The target is a putative helix-turn-helix domain from Tenacibaculum.

Target sequence: MENNVVFVSVPLQEWTDIKNMVQDISNFLQQTKDNGKPENLTVKEACEFLRCSRNTFQKYIHDGDLSVIKDQNKKYSKVTVKRSELHRFVAQRSSF

Starting nanobody, numbered sequentially along the chain: EVQLVESGGGLVQAGGSLRLSCVASGIDVEKEEMAWYRQPPGNERDWVATIGRDDTEYADSVKGRFTVSRDNAKNTLYLQMNSLEPEDTATYYCWDDDRLIWGQGTLVTVSS

The two are predicted to dock like this:
Amino acid sequence: MENNVVFVSVPLQEWTDIKNMVQDISNFLQQTKDNGKPENLTVKEACEFLRCSRNTFQKYIHDGDLSVIKDQNKKYSKVTVKRSELHRFVAQRSSF
Amino acid sequence: EVQLVESGGGLVQAGGSLRLSCVASGIDVEKEEMAWYRQPPGNERDWVATIGRDDTEYADSVKGRFTVSRDNAKNTLYLQMNSLEPEDTATYYCWDDDRLIWGQGTLVTVSS
Repeated sequence: MENNVVFVSVPLQEWTDIKNMVQDISNFLQQTKDNGKPENLTVKEACEFLRCSRNTFQKYIHDGDLSVIKDQNKKYSKVTVKRSELHRFVAQRSSF
Repeated sequence: EVQLVESGGGLVQAGGSLRLSCVASGIDVEKEEMAWYRQPPGNERDWVATIGRDDTEYADSVKGRFTVSRDNAKNTLYLQMNSLEPEDTATYYCWDDDRLIWGQGTLVTVSS
């Protein structure tokens, strides 16, 4: 008798709710990891986050893969990178 | 407007010394993360040295031979290059790491 295997039927809505709950928990955990950390990073800090060289970082920006913040009204203003953008960038590069 | 202007490049014999200057305008070099890069003929730009707000770092290939410094009164970044080797031949660029700004470059040629 194969009584270690049980099949249950789950309504689609309950499955969808579980998936949404898992996503909500994942988002909350990420926010908790970043709690107390600055949202705006310097170029140096962004390269440390990504563990990449300056050449590689400049290539990411040039290719449009990574977005940075610059005052549109000031040529040559300081460049900052949002921590959320770095997380987005890393997530996209590990995508399937 | 921000401008970085390198100077001091030239021809030097192996074992010699040279000091490069980067005169900045529109920024205060004391408050910036500044660096030197070099581009050997036919190659990509390589990092040489960084002088930051808190620290100074060097590429392994130049440690002990090159020194980066600033003169805040002249708003100028320096690269002192000692014990030069032919492999140091390159165009040297000043770089503002906070603003992603390159200078025009100054050519250094080290002869045997």

All structures and outcomes described here are computed predictions, not laboratory measurements.

Q: What does Glu33Asp, in the binder's CDR1, do to predicted affinity?

A: It decreases. Glu33 lies against target Lys44 and forms a salt bridge with it. Aspartate keeps the charge but is one methylene shorter, so it may reach the lysine less easily. The variant cannot be placed reliably on the target, leaving its contacts unknown.

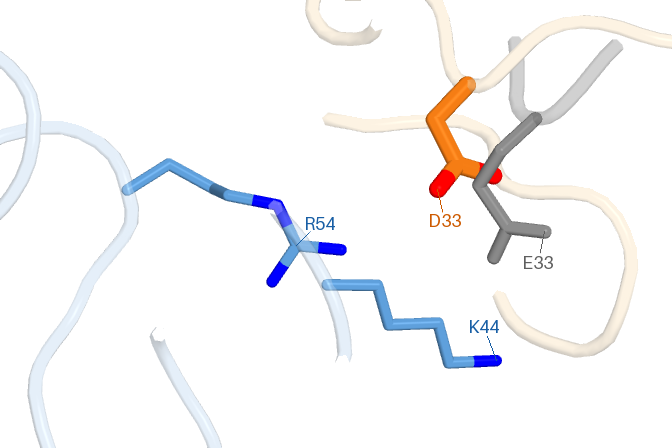
Glu33Asp, with the old side chain in gray, the new one in orange, and target Lys44 and Arg54 in blue. Here and below, any dashes link polar atoms that lie close in one sampled model; only those that persist from model to model count as bonds in the text.

Q: How does the starting design fare with Asp97Val, Asp98Ser, Arg99Trp and Ile101Leu, all in CDR3?

A: The calculation disfavors this variant and finds no dependable binding geometry. Originally, Asp97 forms a salt bridge with target Arg54, Asp98 and Arg99 rest against target Lys78, and Ile101 meets target Tyr76. Removing two acids beside a basic surface is a plausible cost, though no single mutation can be blamed.

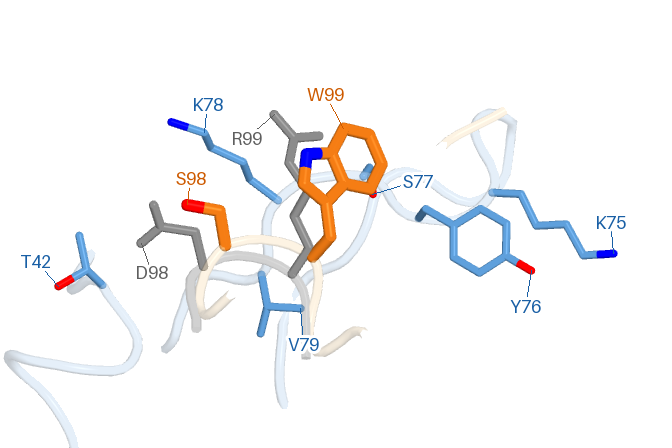
Arg99Trp and Asp98Ser, overlaid on the earlier design's pose, near target Tyr76, Lys78 and Val79.

Q: What happens when Lys31Arg in CDR1 joins Trp95Gln, Asp97Lys and Ile101Val in CDR3?

A: The variant is a poorer predicted binder, with uncertain placement. Lys31 only grazes target Lys78, whereas Trp95 covers target Gln58 and Ile101 touches target Tyr76. The latter two binder side chains shrink, and Asp97Lys puts a positive charge where an acid pairs with target Arg54. Repulsion and lost packing could both contribute.

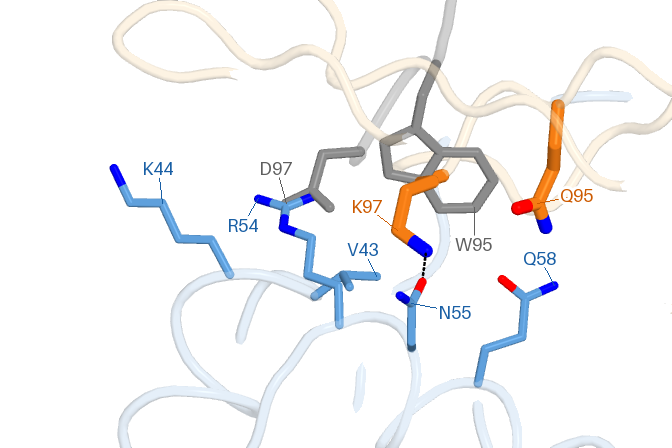
Asp97Lys and Trp95Gln, with target Arg54, Asn55 and Gln58.

Q: How does Leu100Ile alone, in CDR3, compare with the starting design?

A: Predicted affinity decreases. Leu100 sits on a hydrophobic patch formed by target Val43 and Val79. Isoleucine is the same size but branches closer to the backbone, which may fit this patch less well. With no trustworthy model of the new complex, that remains an inference.

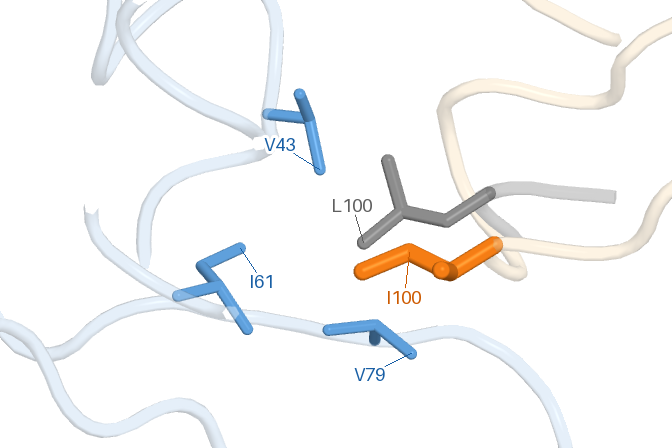
Leu100Ile beside target Val43, Ile61 and Val79.

Q: What follows from Glu33Tyr in CDR1 together with Asp98Pro, Leu100Ile and Ile101Val in CDR3?

A: This combination is disfavored, and its binding mode is unresolved. Tyrosine cannot keep the salt bridge to target Lys44. Asp98 makes a backbone-to-backbone hydrogen bond with target Val79, which proline, being rigid and lacking an amide hydrogen, might disturb. The set also includes Leu100Ile, already disfavored alone.

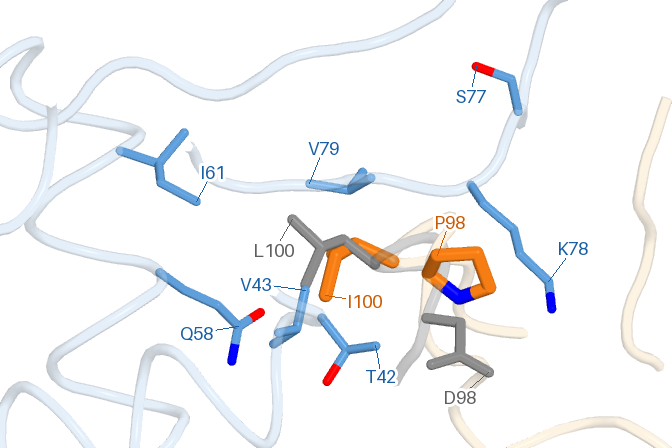
Leu100Ile and Asp98Pro, superimposed on the earlier design's pose, with target Val43, Lys78 and Val79.

Q: What is the effect of Arg99Ile in CDR3?

A: It gives a poorer predicted binder. Arg99 sits near the like charge of target Lys78, but it also packs against that lysine and hydrogen-bonds to the backbone of target Tyr76. Isoleucine removes the repulsion along with the side chain's ability to donate hydrogen bonds. The loss may outweigh the relief, although the new contacts cannot be assigned.

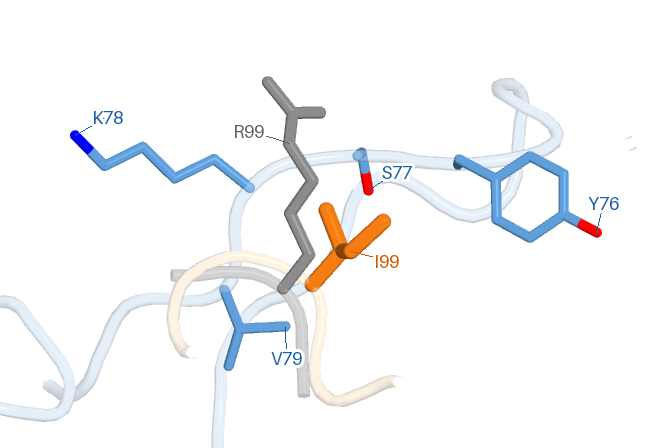
Arg99Ile near target Tyr76, Ser77 and Lys78.

Q: What comes of Arg53Tyr in CDR2 with Asp97Glu, Asp98Tyr and Ile101Phe in CDR3?

A: The calculation disfavors the set and leaves its position on the target in doubt. Arg53Tyr removes a positive charge near target Lys78, and Asp97Glu retains an acid for target Arg54. However, aromatic rings replace Asp98, next to target Lys78 and Val79, and Ile101, next to target Tyr76. One of the new rings may fit poorly, but this variant cannot separate the effects.

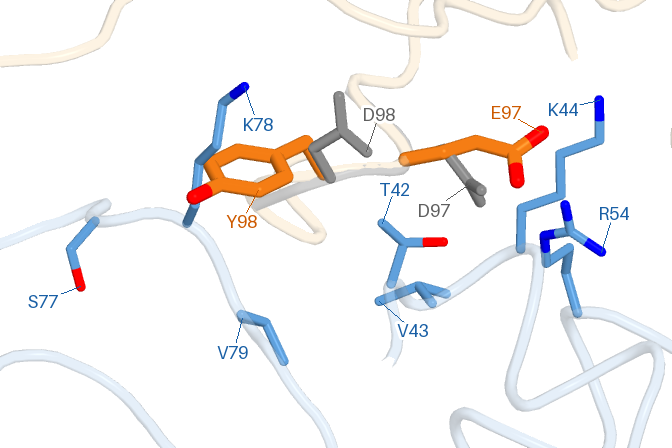
Asp98Tyr and Asp97Glu, placed on the earlier design's pose, with target Arg54, Lys78 and Val79.

Q: How does Arg99Ala, in CDR3, fare?

A: Predicted affinity decreases, and no clear pose emerges. Alanine is unlikely to crowd anything, so excess bulk cannot explain both this result and Arg99Ile. A reading that fits both is that arginine's long, polar side chain is useful against target Tyr76 and Lys78.

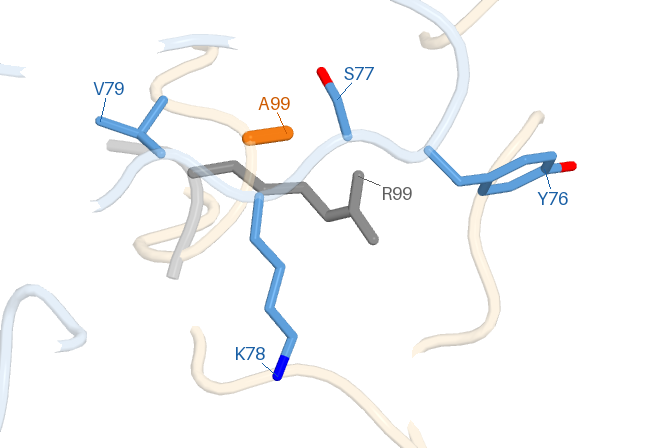
Arg99Ala near target Tyr76, Ser77 and Lys78.

Q: What does Asp97Glu do on its own?

A: Predicted affinity increases, and this variant becomes the best design so far. Glu97 keeps the salt bridge and packing with target Arg54 and also reaches target Val43. The extra methylene probably lets the acid serve its charged partner while touching the hydrophobic patch.

Nearby contacts rearrange. Framework Tyr37 moves from target Arg54 to pack against and hydrogen-bond with target Gln58, and framework Trp47 settles against the arginine. Meanwhile, binder Leu100 loses touch with target Val43, and binder Trp102 gives up its hydrogen bond to target Gln58. Asp97Glu is also part of an earlier disfavored set, which shows how a combination can conceal a useful mutation.

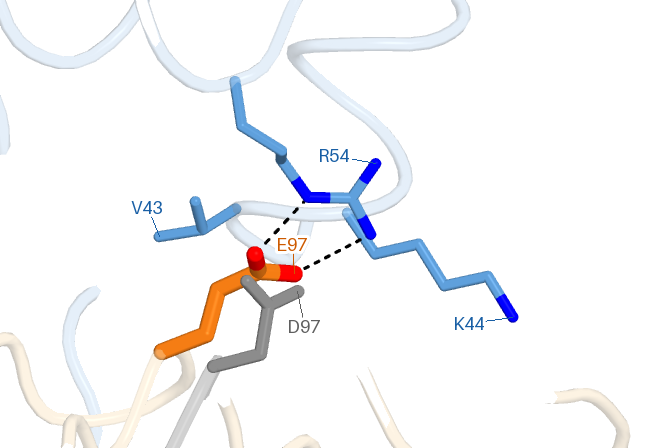
Asp97Glu with target Val43, Lys44 and Arg54.

Q: How does the Glu97 design respond to Glu32Val in CDR1, Glu57Ile in CDR2, and Glu97Asp and Ile101Val in CDR3?

A: It becomes a far poorer predicted binder, with no reliable complex to inspect. Glu32 pairs with target Lys78 and Glu57 with target Arg54, and hydrophobic replacements can form neither salt bridge. The variant also undoes the favored lengthening at position 97 and trims the side chain that meets target Tyr76. These losses may add up.

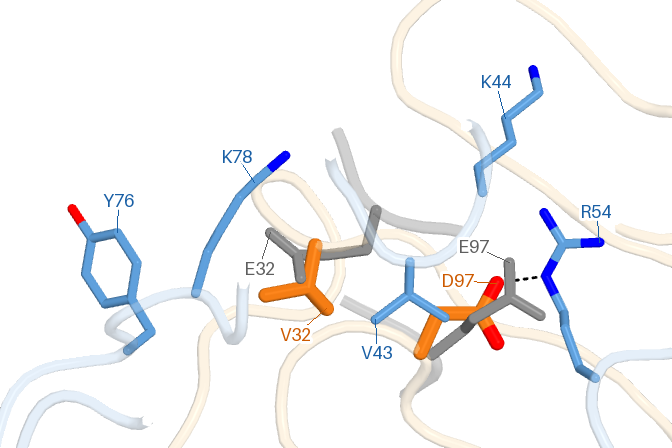
Glu97Asp and Glu32Val, with target Val43, Arg54 and Lys78.

Q: What does Glu33Asp do now that Glu97 is in place?

A: It is disfavored by the calculation. In this background Glu33 only brushes target Lys44, and Asp33 has no consistent contact with the target. Elsewhere, binder Thr50 gains packing against target Arg54 and binder Asp98 gains a salt bridge with target Lys78. The contacts do not readily explain the decline, but glutamate is preferred over aspartate here in both backgrounds.

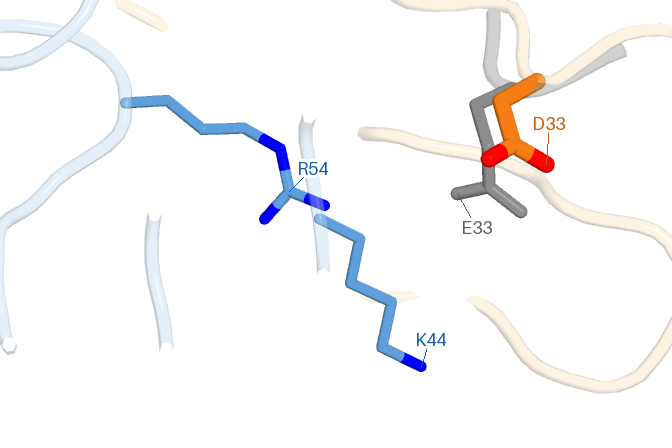
Glu33Asp in the Glu97 background, with target Lys44 and Arg54.

Q: What happens with Asp28Leu in CDR1 plus Asp98Thr, Leu100Phe and Ile101Trp in CDR3?

A: The variant is a better predicted binder, and all four mutations are carried forward. Where Leu100 touches only target Val79, Phe100 spreads across target Val43, Val68 and Val79. Trp101 keeps the contact with target Tyr76 and adds target Lys75. Thr98 preserves both the packing against target Lys78 and the backbone hydrogen bond with target Val79, neither of which requires a charge. Position 28 makes no lasting target contact before or after.

Binder Thr50 now lies against target Arg54 and binder Glu57 against target Lys44, while binder Glu32 loses its salt bridge to target Lys78. Broader coverage of nonpolar surface by the aromatic rings is a likely source of the gain, but the credit belongs to the group.

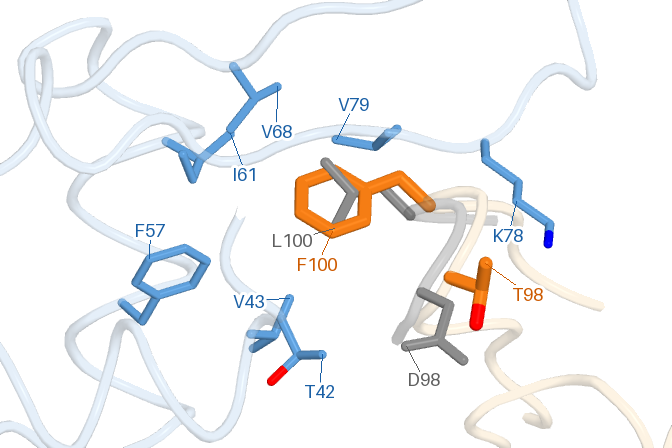
Leu100Phe and Asp98Thr, with target Val43, Val68, Lys78 and Val79.

Q: How does Glu32Asp, in CDR1, compare with the best design so far?

A: The calculation favors it, and it is kept. Glu32 has only a glancing contact with target Lys78 at this stage, and the shorter Asp32 has no stable partner on the target. The new interaction is elsewhere, a hydrogen bond from binder Thr50 to target Arg54. The effect may be indirect, since the contacts at position 32 do not account for it.

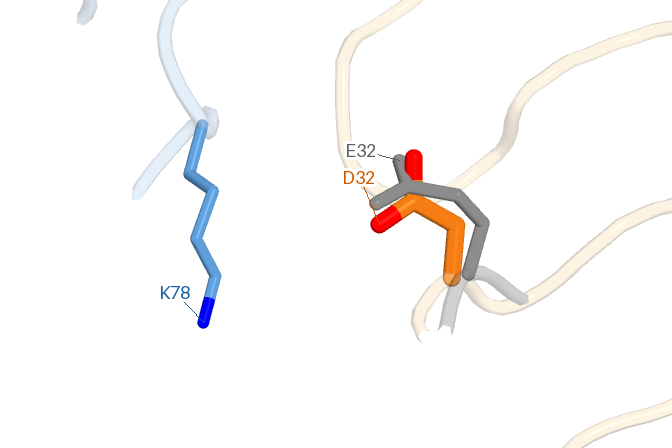
Glu32Asp with target Lys78.

Q: What follows from Lys31Asn in CDR1, Asp54Ser in CDR2, and Thr98Asp and Phe100Leu in CDR3?

A: Predicted affinity decreases. In the best design so far, Phe100 covers target Val43, Ile61, Val68 and Val79, whereas leucine reaches only the last of these. Binder Thr50 also loses its hold on target Arg54, and binder Glu57 no longer rests against target Lys44. Binder position 54 has no steady partner either way.

There are gains as well. Binder Asp98 and Asp32 form salt bridges with target Lys78, Asn31 makes a backbone hydrogen bond with that lysine, and binder Trp95 meets target Gln58. The added polar contacts apparently fail to make up for the losses, which is consistent with an important role for Phe100 without isolating it.

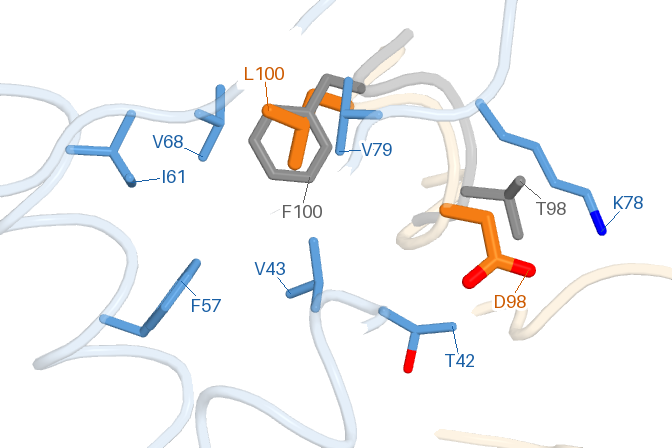
Phe100Leu and Thr98Asp, with target Val43, Ile61, Val68, Lys78 and Val79.

Q: What is the effect of Thr50Ser and Asp55Ala in CDR2 with Glu97Asp and Phe100Ile in CDR3?

A: This variant is strongly disfavored, and its contacts cannot be established. Every mutation alters an interface residue. Thr50 and Glu97 both engage target Arg54 and are shortened, Ala55 cannot keep the salt bridge with target Lys44, and isoleucine offers less surface than phenylalanine to the hydrophobic patch. Weakening charged and nonpolar contacts together could explain the size of the drop.

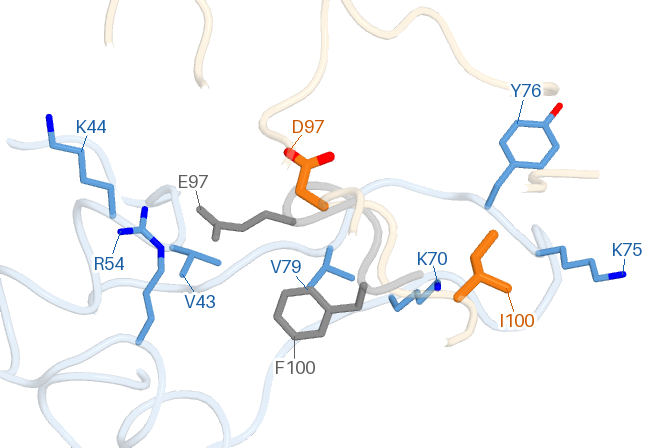
Phe100Ile and Glu97Asp, overlaid on the earlier design's pose, with target Val43, Arg54 and Val79.

Q: How does Lys31Asn fare by itself?

A: Predicted affinity is essentially unchanged, so Lys31 stays. The lysine has no persistent target contact, and asparagine only skims target Lys78, as suits a position at the rim of the interface. This suggests that the earlier disfavored set containing Lys31Asn owes its result mainly to the other mutations.

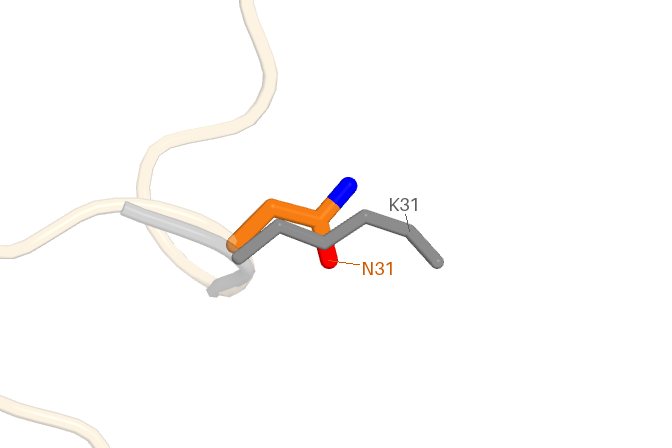
Lys31Asn, with no target residue close enough to be drawn.

The best design overall carries Asp28Leu, Glu32Asp, Asp97Glu, Asp98Thr, Leu100Phe and Ile101Trp. It is a far better predicted binder than the starting nanobody, and its interface is modelled with moderate confidence.

Final sequence: EVQLVESGGGLVQAGGSLRLSCVASGILVEKDEMAWYRQPPGNERDWVATIGRDDTEYADSVKGRFTVSRDNAKNTLYLQMNSLEPEDTATYYCWDETRFWWGQGTLVTVSS

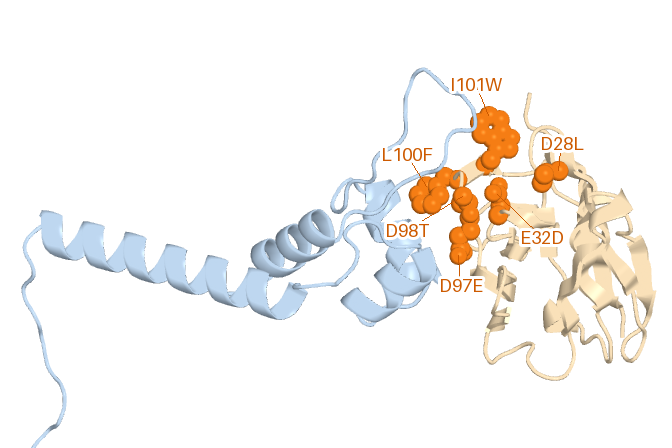
The final complex, with the target in pale blue, the binder in pale orange, and side chains that differ from the start as orange spheres.

Against this target, the predictions favor a binder that pairs acids with its basic residues and covers the neighboring hydrophobic patch. Binder position 97 does better as glutamate than aspartate, reaching both target Arg54 and Val43. Binder Trp47, Thr50 and Glu57 gather around the same arginine, while binder Asp55 pairs with target Lys44 and binder Tyr37 hydrogen-bonds to target Gln58.

Further along CDR3, the favored design has phenylalanine at position 100 across target Val43, Ile61, Val68 and Val79, tryptophan at 101 against target Lys75, and threonine at 98 keeping the backbone hydrogen bond to target Val79, although these choices are supported only in combination. Position 99 does best as arginine, which hydrogen-bonds to the backbone of target Tyr76 despite the positive charge nearby.

The predictions argue against replacing Arg99 with an aliphatic residue, placing isoleucine at position 100, shortening Glu33, and combinations that strip away the acids facing target Lys44 and Arg54.